# Side-chain chemistry at a nanobody interface with MutT4

This site on the putative bacterial mutator protein MutT4 poses a problem of mixed chemistry. Glutamates and aspartates crowd a helix and its neighboring loops, with lysines, arginines and patches of aliphatic and aromatic surface close by. A binder that covers these groups displaces their water and must offer suitable partners in return.

Target sequence: MTRPPTIKKRISSGGVIFRISENNIEVVLVAVRGRSWCIPKGIIEKGEDPPAAALREVREETGLAGEILDKIGWISYWFFLKEEMVRIHKTVHFYLLKYIDGKTDDHDDEVDEAKWFTIDEAIKKLSYKSEREIMQKAKAMIEKKLNPES

Starting nanobody sequence: EVQLVESGGGVVQPGGSLRLSCAASGFDISRYNMYWYRQAAGIERELIASILANGSTDYVKSVKGRFTISRDNSENTMYLQMNSLRAEDTGLYYCAKKVRSSGGWSPSGGPDDHYWGQGTLVTVSS

This is the structural model for those sequences.
Amino acid sequence: MTRPPTIKKRISSGGVIFRISENNIEVVLVAVRGRSWCIPKGIIEKGEDPPAAALREVREETGLAGEILDKIGWISYWFFLKEEMVRIHKTVHFYLLKYIDGKTDDHDDEVDEAKWFTIDEAIKKLSYKSEREIMQKAKAMIEKKLNPES
Amino acid sequence: EVQLVESGGGVVQPGGSLRLSCAASGFDISRYNMYWYRQAAGIERELIASILANGSTDYVKSVKGRFTISRDNSENTMYLQMNSLRAEDTGLYYCAKKVRSSGGWSPSGGPDDHYWGQGTLVTVSS
Repeated sequence: MTRPPTIKKRISSGGVIFRISENNIEVVLVAVRGRSWCIPKGIIEKGEDPPAAALREVREETGLAGEILDKIGWISYWFFLKEEMVRIHKTVHFYLLKYIDGKTDDHDDEVDEAKWFTIDEAIKKLSYKSEREIMQKAKAMIEKKLNPES
Repeated sequence: EVQLVESGGGVVQPGGSLRLSCAASGFDISRYNMYWYRQAAGIERELIASILANGSTDYVKSVKGRFTISRDNSENTMYLQMNSLRAEDTGLYYCAKKVRSSGGWSPSGGPDDHYWGQGTLVTVSS
């Protein structure tokens, strides 16, 4: 007799936090385990709405405070926790944040590095196609806000 | 080996105060974000307070102004000062350190697991 693995959902929020520096759009990525650059994100806590979770997770992972401007989109994917015999369906909602304050030096040691990139460098640095697509959408949204007549 | 041990729970009347402690070992508490969660009977755990590695603090609305998170880095211990306690504050209180799971392929999600203590019970009864 075989038992099917348990299926669980995880719902996270993340934030593309941006600033304008020397006529460039800059965003923050985090490096984890010394190998992968990603958009900061984390699990939505009980009773927390998804934009609030994005602000909190960006602050926790990068040290930065921001302001919610808009929803970018979402990604979802499956992975397997072998030790628990659990399949996870993970969804990440992404929000656009305007940078307000803070320094990327203020991340904790669970994150190897938090760093500002130009948005074009960030698109190249992101390890996963789905996050690159989120960043491309963010770029278009930021450009429209900078030139609302288009 | 990471260990977290909560203490300081007890029975208290509404309006009273308690101070919880979380003694940490196996890592330097000053270098990591640290968290307090609580769990009422029949409900999932709820994040209530955080202290970031840089010293910044944050609280959920239901405890803001009543609870204060702090730490003593020389003793590797985190605290939660709980004032103006209400019946709704009754539950098990856990300290936690977030950690990234390494299971399967993932586009490097944020922290999605925790080290937990065993919890300390707070009972607020009228």

All structures and binding effects here are computed rather than measured, and may be mistaken. Numbering is sequential along each chain and follows no antibody scheme. Mutations are always in the binder, and each design is compared with the reference, the best design so far.

## Design 1

With phenylalanine in place of Ser56, tyrosine in place of Lys98 and aspartate in place of Gly109, predicted affinity falls sharply. In the reference, Lys98 of CDR3 forms salt bridges with target Glu45, Glu57 and Glu60, while the other two positions make only glancing contact. Losing that positive charge is a plausible cause, but the mutant has no reliable pose to examine.

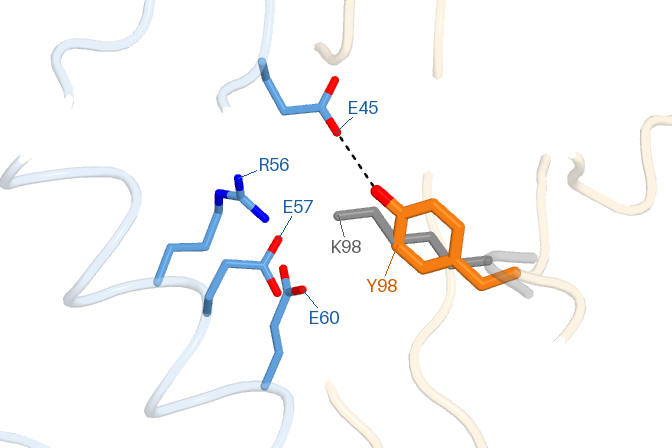
Tyrosine (orange) in place of Lys98 (gray), with target Glu45, Arg56, Glu57 and Glu60 (blue). In every panel, a dashed line is a polar contact in that particular model; the text follows the consensus of the predictions, so the two can differ.

## Design 2

Asparagine in place of Asp58, glycine in place of Pro107 and tyrosine in place of Gly110 leave computed binding about level. The binder gives up its salt bridge to target Arg59 and its proline packing against target Tyr77 and Tyr128. The pose shifts, and the new tyrosine only grazes target Phe79. The contacts do not explain why these losses cost so little. The reference stands.

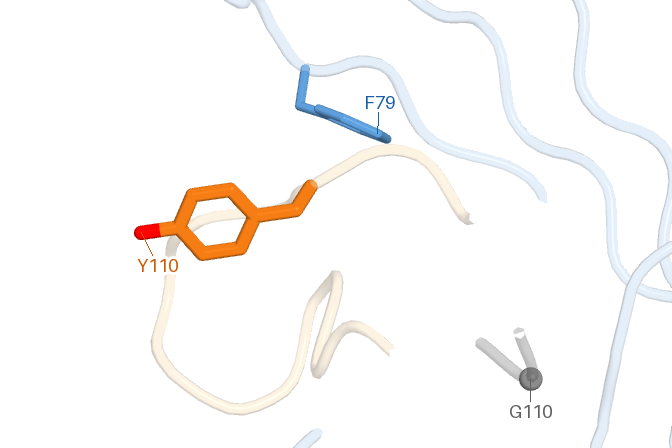
Tyrosine in place of Gly110 near target Phe79, with the old binder superposed on the new pose.

## Design 3

A design with histidine in place of Leu52, leucine in place of Val99 and lysine in place of Gly109 ranks far lower. Leu52 in CDR2 originally rests against target Arg59 and Glu60, and a polar ring may suit their hydrocarbon stems less well. The mutant cannot be placed with confidence, so the cause remains open.

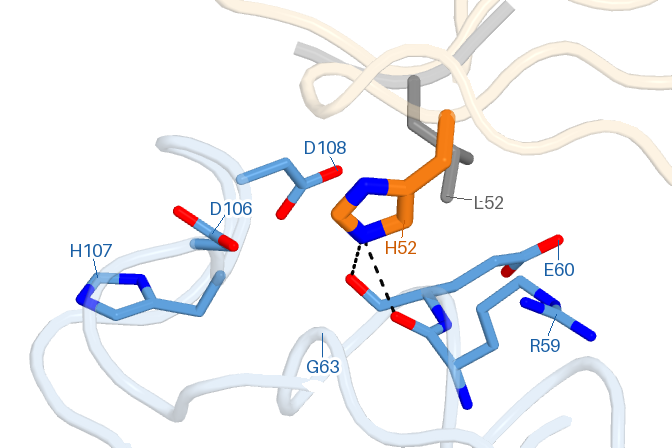
Histidine in place of Leu52, with target Arg59, Glu60 and Asp108.

## Design 4

Arginine in place of Tyr35, together with glutamate in place of Asp112, is computed to be highly unfavorable. In the reference, Tyr35 of CDR1 hydrogen-bonds to target Glu60, and Asp112 of CDR3 pairs with target Arg10. Both replacements look compatible in charge, which suggests a problem of shape or reach, although no dependable pose emerges.

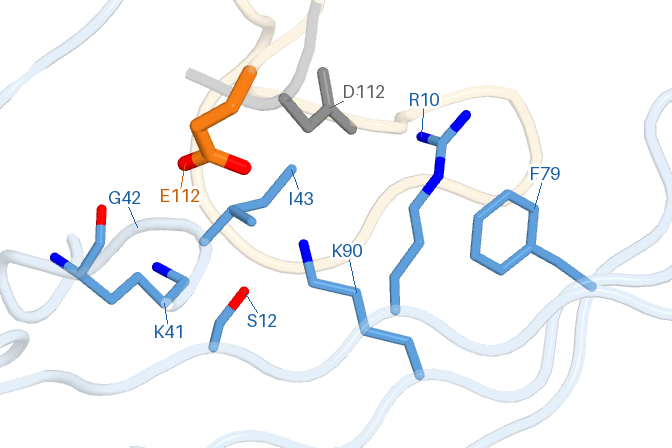
Glutamate in place of Asp112, with target Arg10, Lys41 and Ile43.

## Design 5

The modelled interaction gets weaker with phenylalanine in place of Leu52, tyrosine in place of Asp58 and glycine in place of Ser101. Both new CDR2 rings reach target Arg56, and the tyrosine hydrogen-bonds to target Glu48, but the salt bridge to target Arg59 disappears. The pose also moves, and binder Arg31 loses its backbone hydrogen bond to target Asp109. The added packing apparently fails to repay these losses.

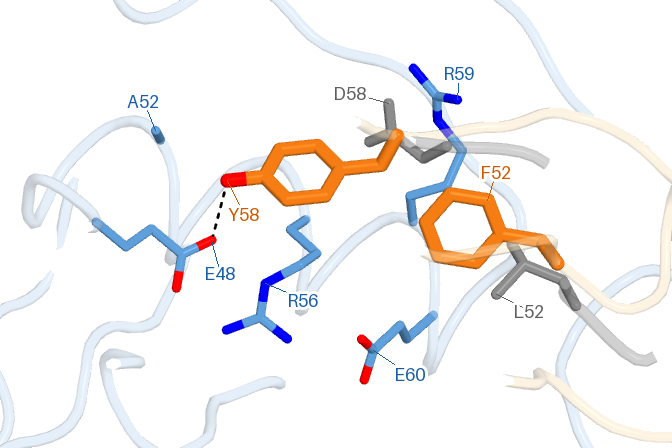
Phenylalanine in place of Leu52 and tyrosine in place of Asp58, with target Glu48, Arg56 and Arg59.

## Design 6

With tyrosine in place of Gly110 and glutamate in place of Pro111, predicted affinity rises. Where glycine offered almost nothing, the tyrosine lies against target Val30, Val32, Cys38, Lys41 and Glu61, hydrogen-bonding to Glu61 and the Lys41 backbone. The glutamate trades proline's contact with target Glu61 for salt bridges to target Arg10 and Lys90 and a hydrogen bond to target Tyr77. The same tyrosine made little contact in design 2, so its fit may depend on the surrounding CDR3 sequence. Both mutations enter the reference.

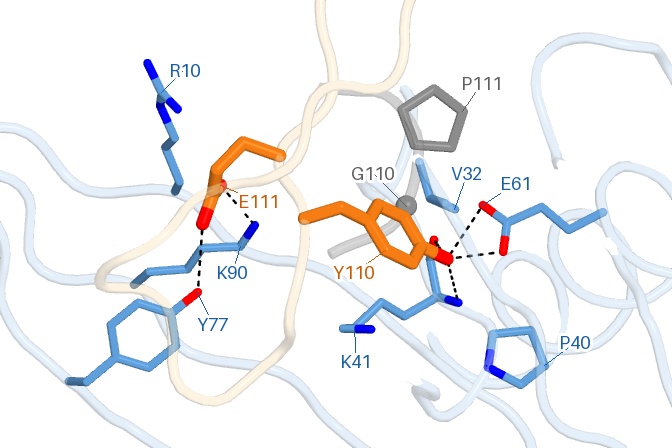
Tyrosine in place of Gly110 and glutamate in place of Pro111, with target Arg10, Lys41, Glu61 and Lys90 and the old binder superposed on the new pose.

## Design 7

Computed binding goes down steeply with tyrosine in place of Arg31, arginine in place of Ser56 and histidine in place of Tyr110. Binder position 31 keeps its backbone hydrogen bond to target Asp109 but loses the salt bridge, while the new CDR2 arginine brings a like charge beside target Arg59. The smaller histidine still hydrogen-bonds but no longer reaches target Val30. Each mutation could contribute.

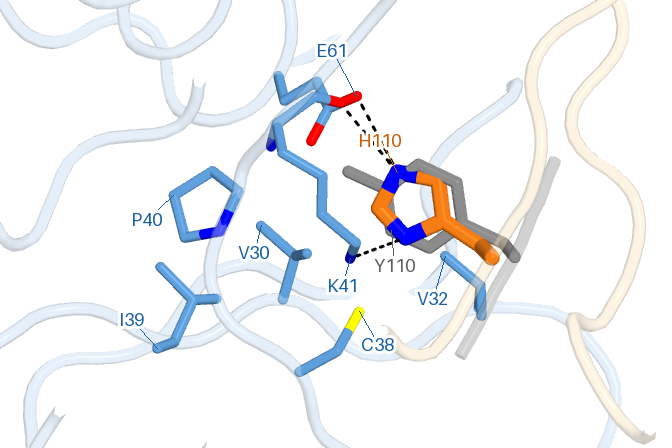
Histidine in place of Tyr110, with target Val30, Val32, Lys41 and Glu61.

## Design 8

Arginine in place of Tyr32, tyrosine in place of Ser56 and histidine in place of Lys98 make the modelled interaction much weaker. The CDR1 arginine adds salt bridges to target Asp109 and Glu110. Histidine, shorter than lysine and mostly neutral, loses those to target Glu57 and Glu60. As in design 1, the acidic helix seems to need a cation opposite it.

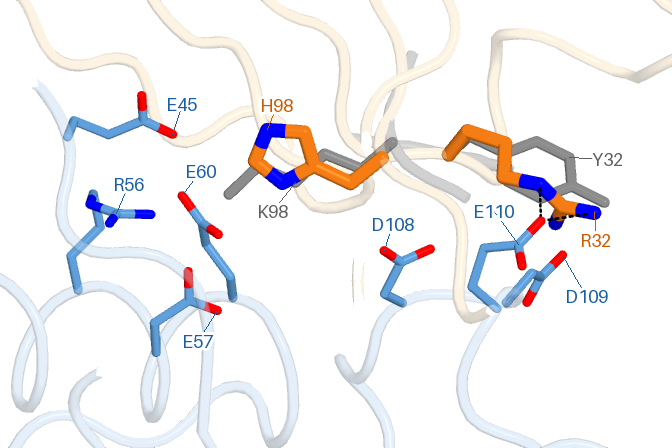
Histidine in place of Lys98 and arginine in place of Tyr32, with target Glu57, Glu60, Asp109 and Glu110.

## Design 9

Valine in place of Ser106 and leucine in place of Glu111 are together computed to be unfavorable. Both original side chains hydrogen-bond to target Tyr77, and the glutamate also bridges target Arg10 and Lys90. Their nonpolar replacements can do neither and hardly meet the target, suggesting that this patch prefers polar partners.

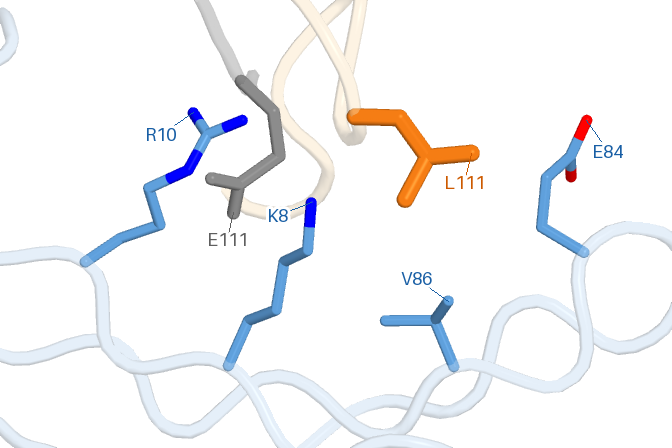
Leucine in place of Glu111, with target Lys8, Arg10, Glu84 and Val86 and the old binder superposed on the new pose.

## Design 10

Predicted affinity is essentially unchanged by valine in place of Ala53 and glycine in place of Ser106. Valine touches target Asp108 just as alanine does. The serine's hydrogen bond to target Tyr77 is lost, perhaps offset by new packing of binder Pro107 against target Tyr128. This tolerance hints that the glutamate was the costlier loss in design 9. Neither mutation is kept.

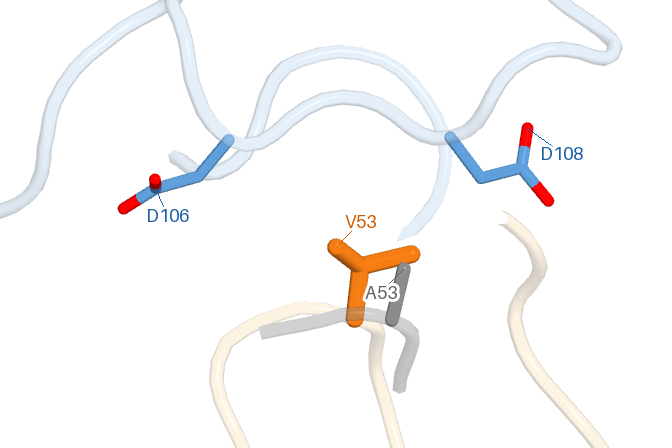
Valine in place of Ala53, with target Asp106 and Asp108.

## Design 11

The design carrying isoleucine in place of Ser101, isoleucine in place of Gly103 and glycine in place of Pro107 ranks higher. In CDR3, Ile103 gains hydrophobic contact with target Phe79, while Ile101 finds no lasting partner. The glycine relinquishes proline's packing against target Tyr77 and a backbone hydrogen bond to target Ser130. Covering the phenyl ring or freeing the loop may outweigh these losses, but the effects cannot be separated. All three mutations carry forward.

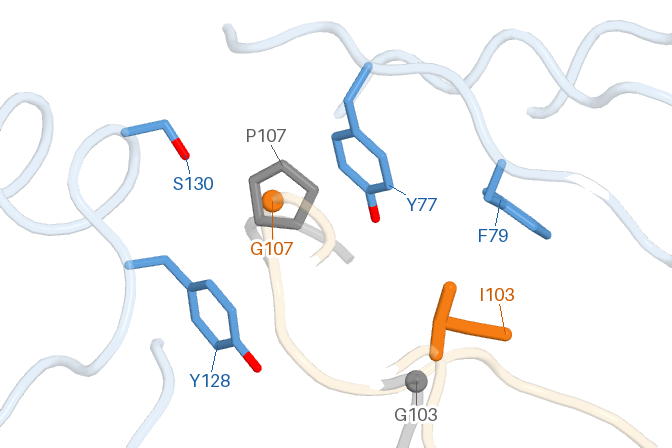
Glycine in place of Pro107 and isoleucine in place of Gly103, with target Tyr77, Phe79, Tyr128 and Ser130.

## Design 12

With arginine in place of Ala53, leucine in place of Ile103 and asparagine in place of Tyr110, computed binding goes down. The arginine gains a salt bridge to target Asp109, and leucine maintains contact with target Phe79. Asparagine still meets target Val32 and Cys38 but loses the ring's packing against Lys41 and hydrogen bond to Glu61, a likely source of the decline.

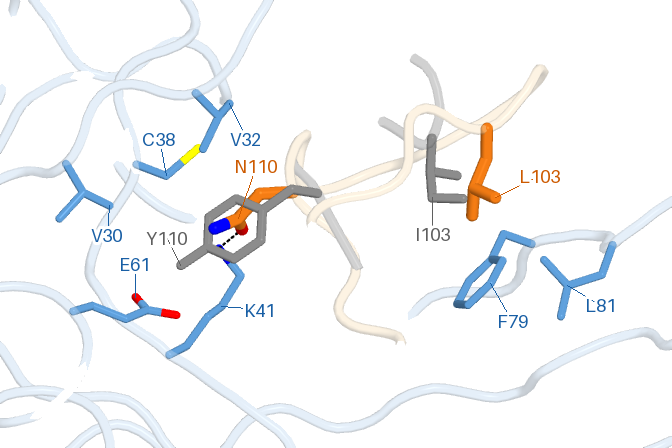
Asparagine in place of Tyr110 and leucine in place of Ile103, with target Val32, Lys41, Glu61 and Phe79.

## Design 13

The modelled interaction gets stronger with tyrosine in place of Arg100, glycine in place of Trp105 and glutamine in place of Asp112. The binder's aspartate sits close to the like charges of target Glu57 and Glu61, whereas neutral glutamine hydrogen-bonds to both and keeps the bond to the target Ile43 backbone. The tyrosine exchanges a salt bridge with target Glu61 for a hydrogen bond and adds packing against target Glu110 and Val111. Binder position 105 has no persistent contact in either form. Relief of repulsion plausibly contributes, and this design becomes the reference.

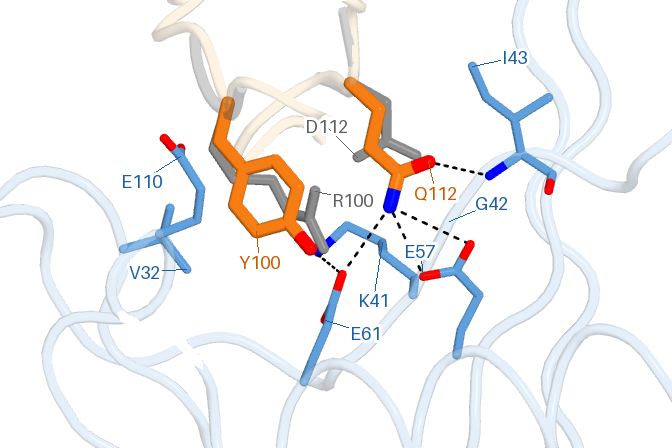
Tyrosine in place of Arg100 and glutamine in place of Asp112, with target Ile43, Glu57, Glu61 and Glu110.

## Design 14

Tyrosine in place of Arg31, methionine in place of Tyr100 and tyrosine in place of Gln112 bring a large fall in predicted affinity. The salt bridge to target Asp109 is again lost, and methionine makes no hydrogen bond to target Glu61. Binder Tyr112 still bonds to Glu61 but not to target Ile43 or Glu57. The pose shifts, possibly to accommodate that ring.

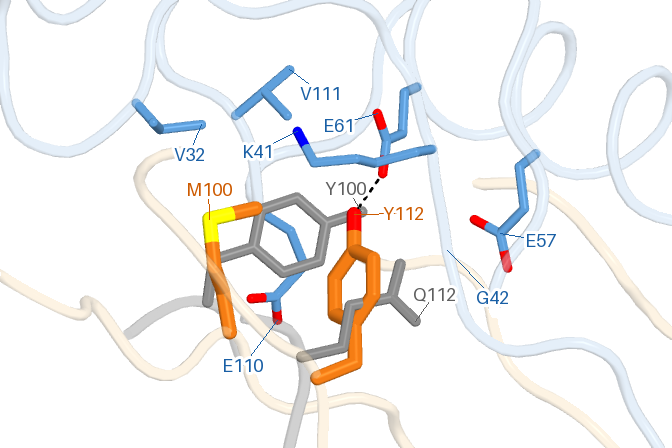
Methionine in place of Tyr100 and tyrosine in place of Gln112, with target Val32, Glu57 and Glu61.

## Design 15

With aspartate in place of Tyr35, lysine in place of Ala53 and tryptophan in place of Tyr110, the design ranks lower. Aspartate sets a negative charge beside target Glu60 where there was a hydrogen bond. Tryptophan retains some packing but lacks tyrosine's hydrogen bonds to target Lys41 and Glu61. The lysine's new salt bridge to target Asp109 appears insufficient to compensate.

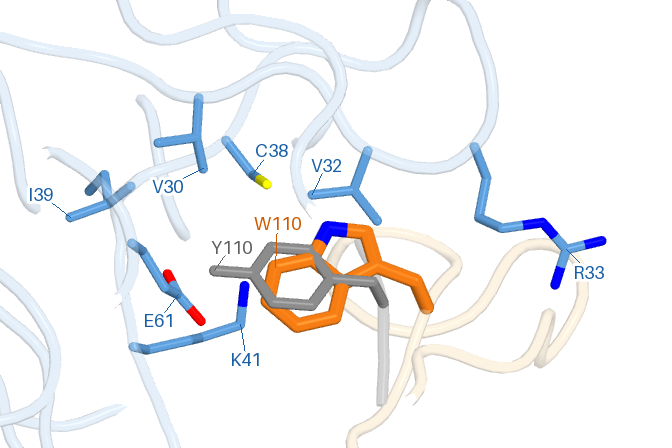
Tryptophan in place of Tyr110, with target Val32, Cys38, Lys41 and Glu61.

## Design 16

The combination of histidine in place of Tyr32, methionine in place of Ser108 and valine in place of Gln112 is computed to be strongly unfavorable. Histidine preserves contact with target Asp109 and Glu110, and methionine spreads from target Tyr77 onto Phe79 and Tyr128. Valine, however, loses glutamine's hydrogen bonds to target Ile43, Glu57 and Glu61, making it the likeliest liability.

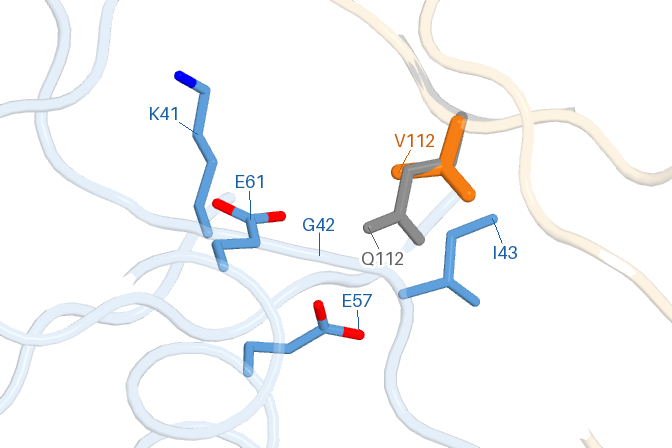
Valine in place of Gln112, with target Gly42, Ile43, Glu57 and Glu61.

## Design 17

Computed binding goes far down with histidine in place of Leu52, isoleucine in place of Ser108 and aspartate in place of Glu111. Histidine only brushes target Arg59 and Glu60, while isoleucine stays against target Tyr77. The shorter aspartate keeps both salt bridges but loses the hydrogen bond to that tyrosine. Binder Tyr110 also leaves target Val30 and Cys38, so a disturbed CDR3 may compound the loss of CDR2 packing.

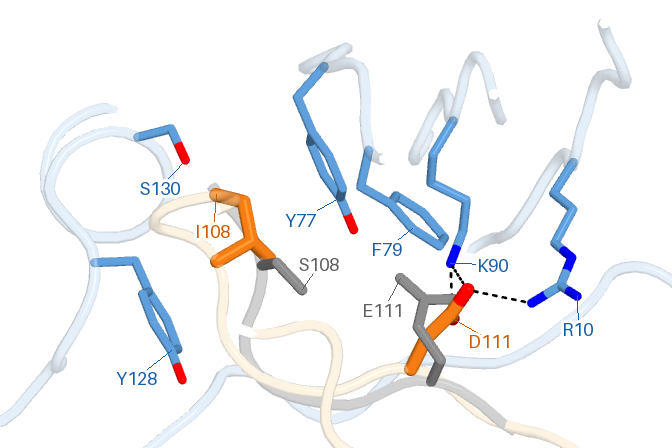
Aspartate in place of Glu111 and isoleucine in place of Ser108, with target Arg10, Tyr77, Lys90 and Tyr128.

## Design 18

Leucine in place of Tyr100 and leucine in place of Ile103 leave the ranking about the same. Binder Leu100 loses the hydrogen bond to target Glu61, but stays against target Val32 and Glu110 and adds a backbone hydrogen bond to target Arg33. Binder Leu103 still covers target Phe79. Both positions seem to allow some latitude, and the reference is retained.

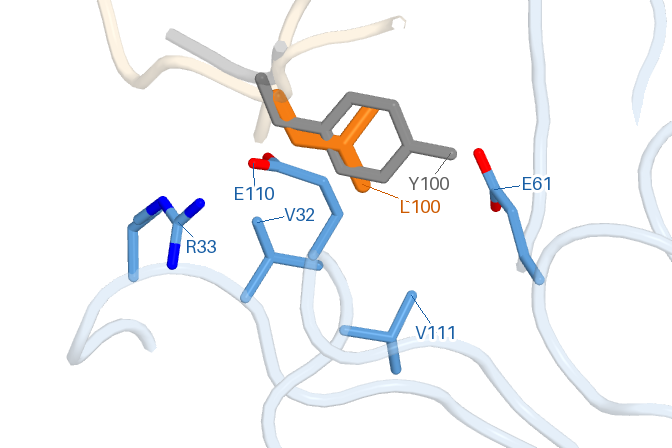
Leucine in place of Tyr100, with target Val32, Arg33, Glu61 and Glu110.

## What the predictions favor

Design 13 is the best overall and ranks far above the starting nanobody. It combines the mutations of designs 6, 11 and 13, all in CDR3.

Final sequence: EVQLVESGGGVVQPGGSLRLSCAASGFDISRYNMYWYRQAAGIERELIASILANGSTDYVKSVKGRFTISRDNSENTMYLQMNSLRAEDTGLYYCAKKVYISIGGSGSGYEQDHYWGQGTLVTVSS

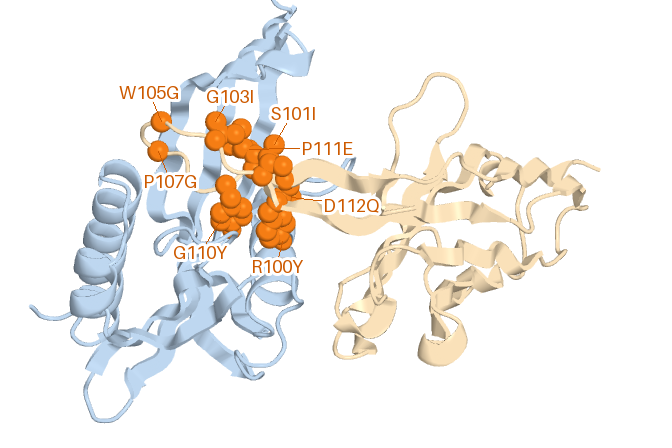
The final complex, with the target pale blue, the binder pale orange and side chains that differ from the start as orange spheres.

Because the mutations come in groups, preferences at single positions are inferences. The predictions favor three adjacent CDR3 residues with distinct roles. Tyr110 combines packing around target Val32 and Cys38 with hydrogen bonds to target Lys41 and Glu61. Glu111 has the charge for target Arg10 and Lys90 and the length to reach target Tyr77. Gln112 offers a neutral amide to target Glu57 and Glu61. A sizeable aromatic or aliphatic residue at binder position 100 and a branched hydrophobe at 103 complete the loop's packing.

The predictions also favor keeping the binder's Lys98 and Arg31 as cations facing acidic patches, Tyr35 as a hydrogen-bond donor, and Leu52 as a nonpolar contact on the helix. They argue against acids beside the target's glutamates, bulky or cationic residues at binder position 56, and replacing well-paired polar groups with hydrocarbon. Extra salt bridges from binder positions 32 or 53 do not rescue predicted binding when the central contacts are lost.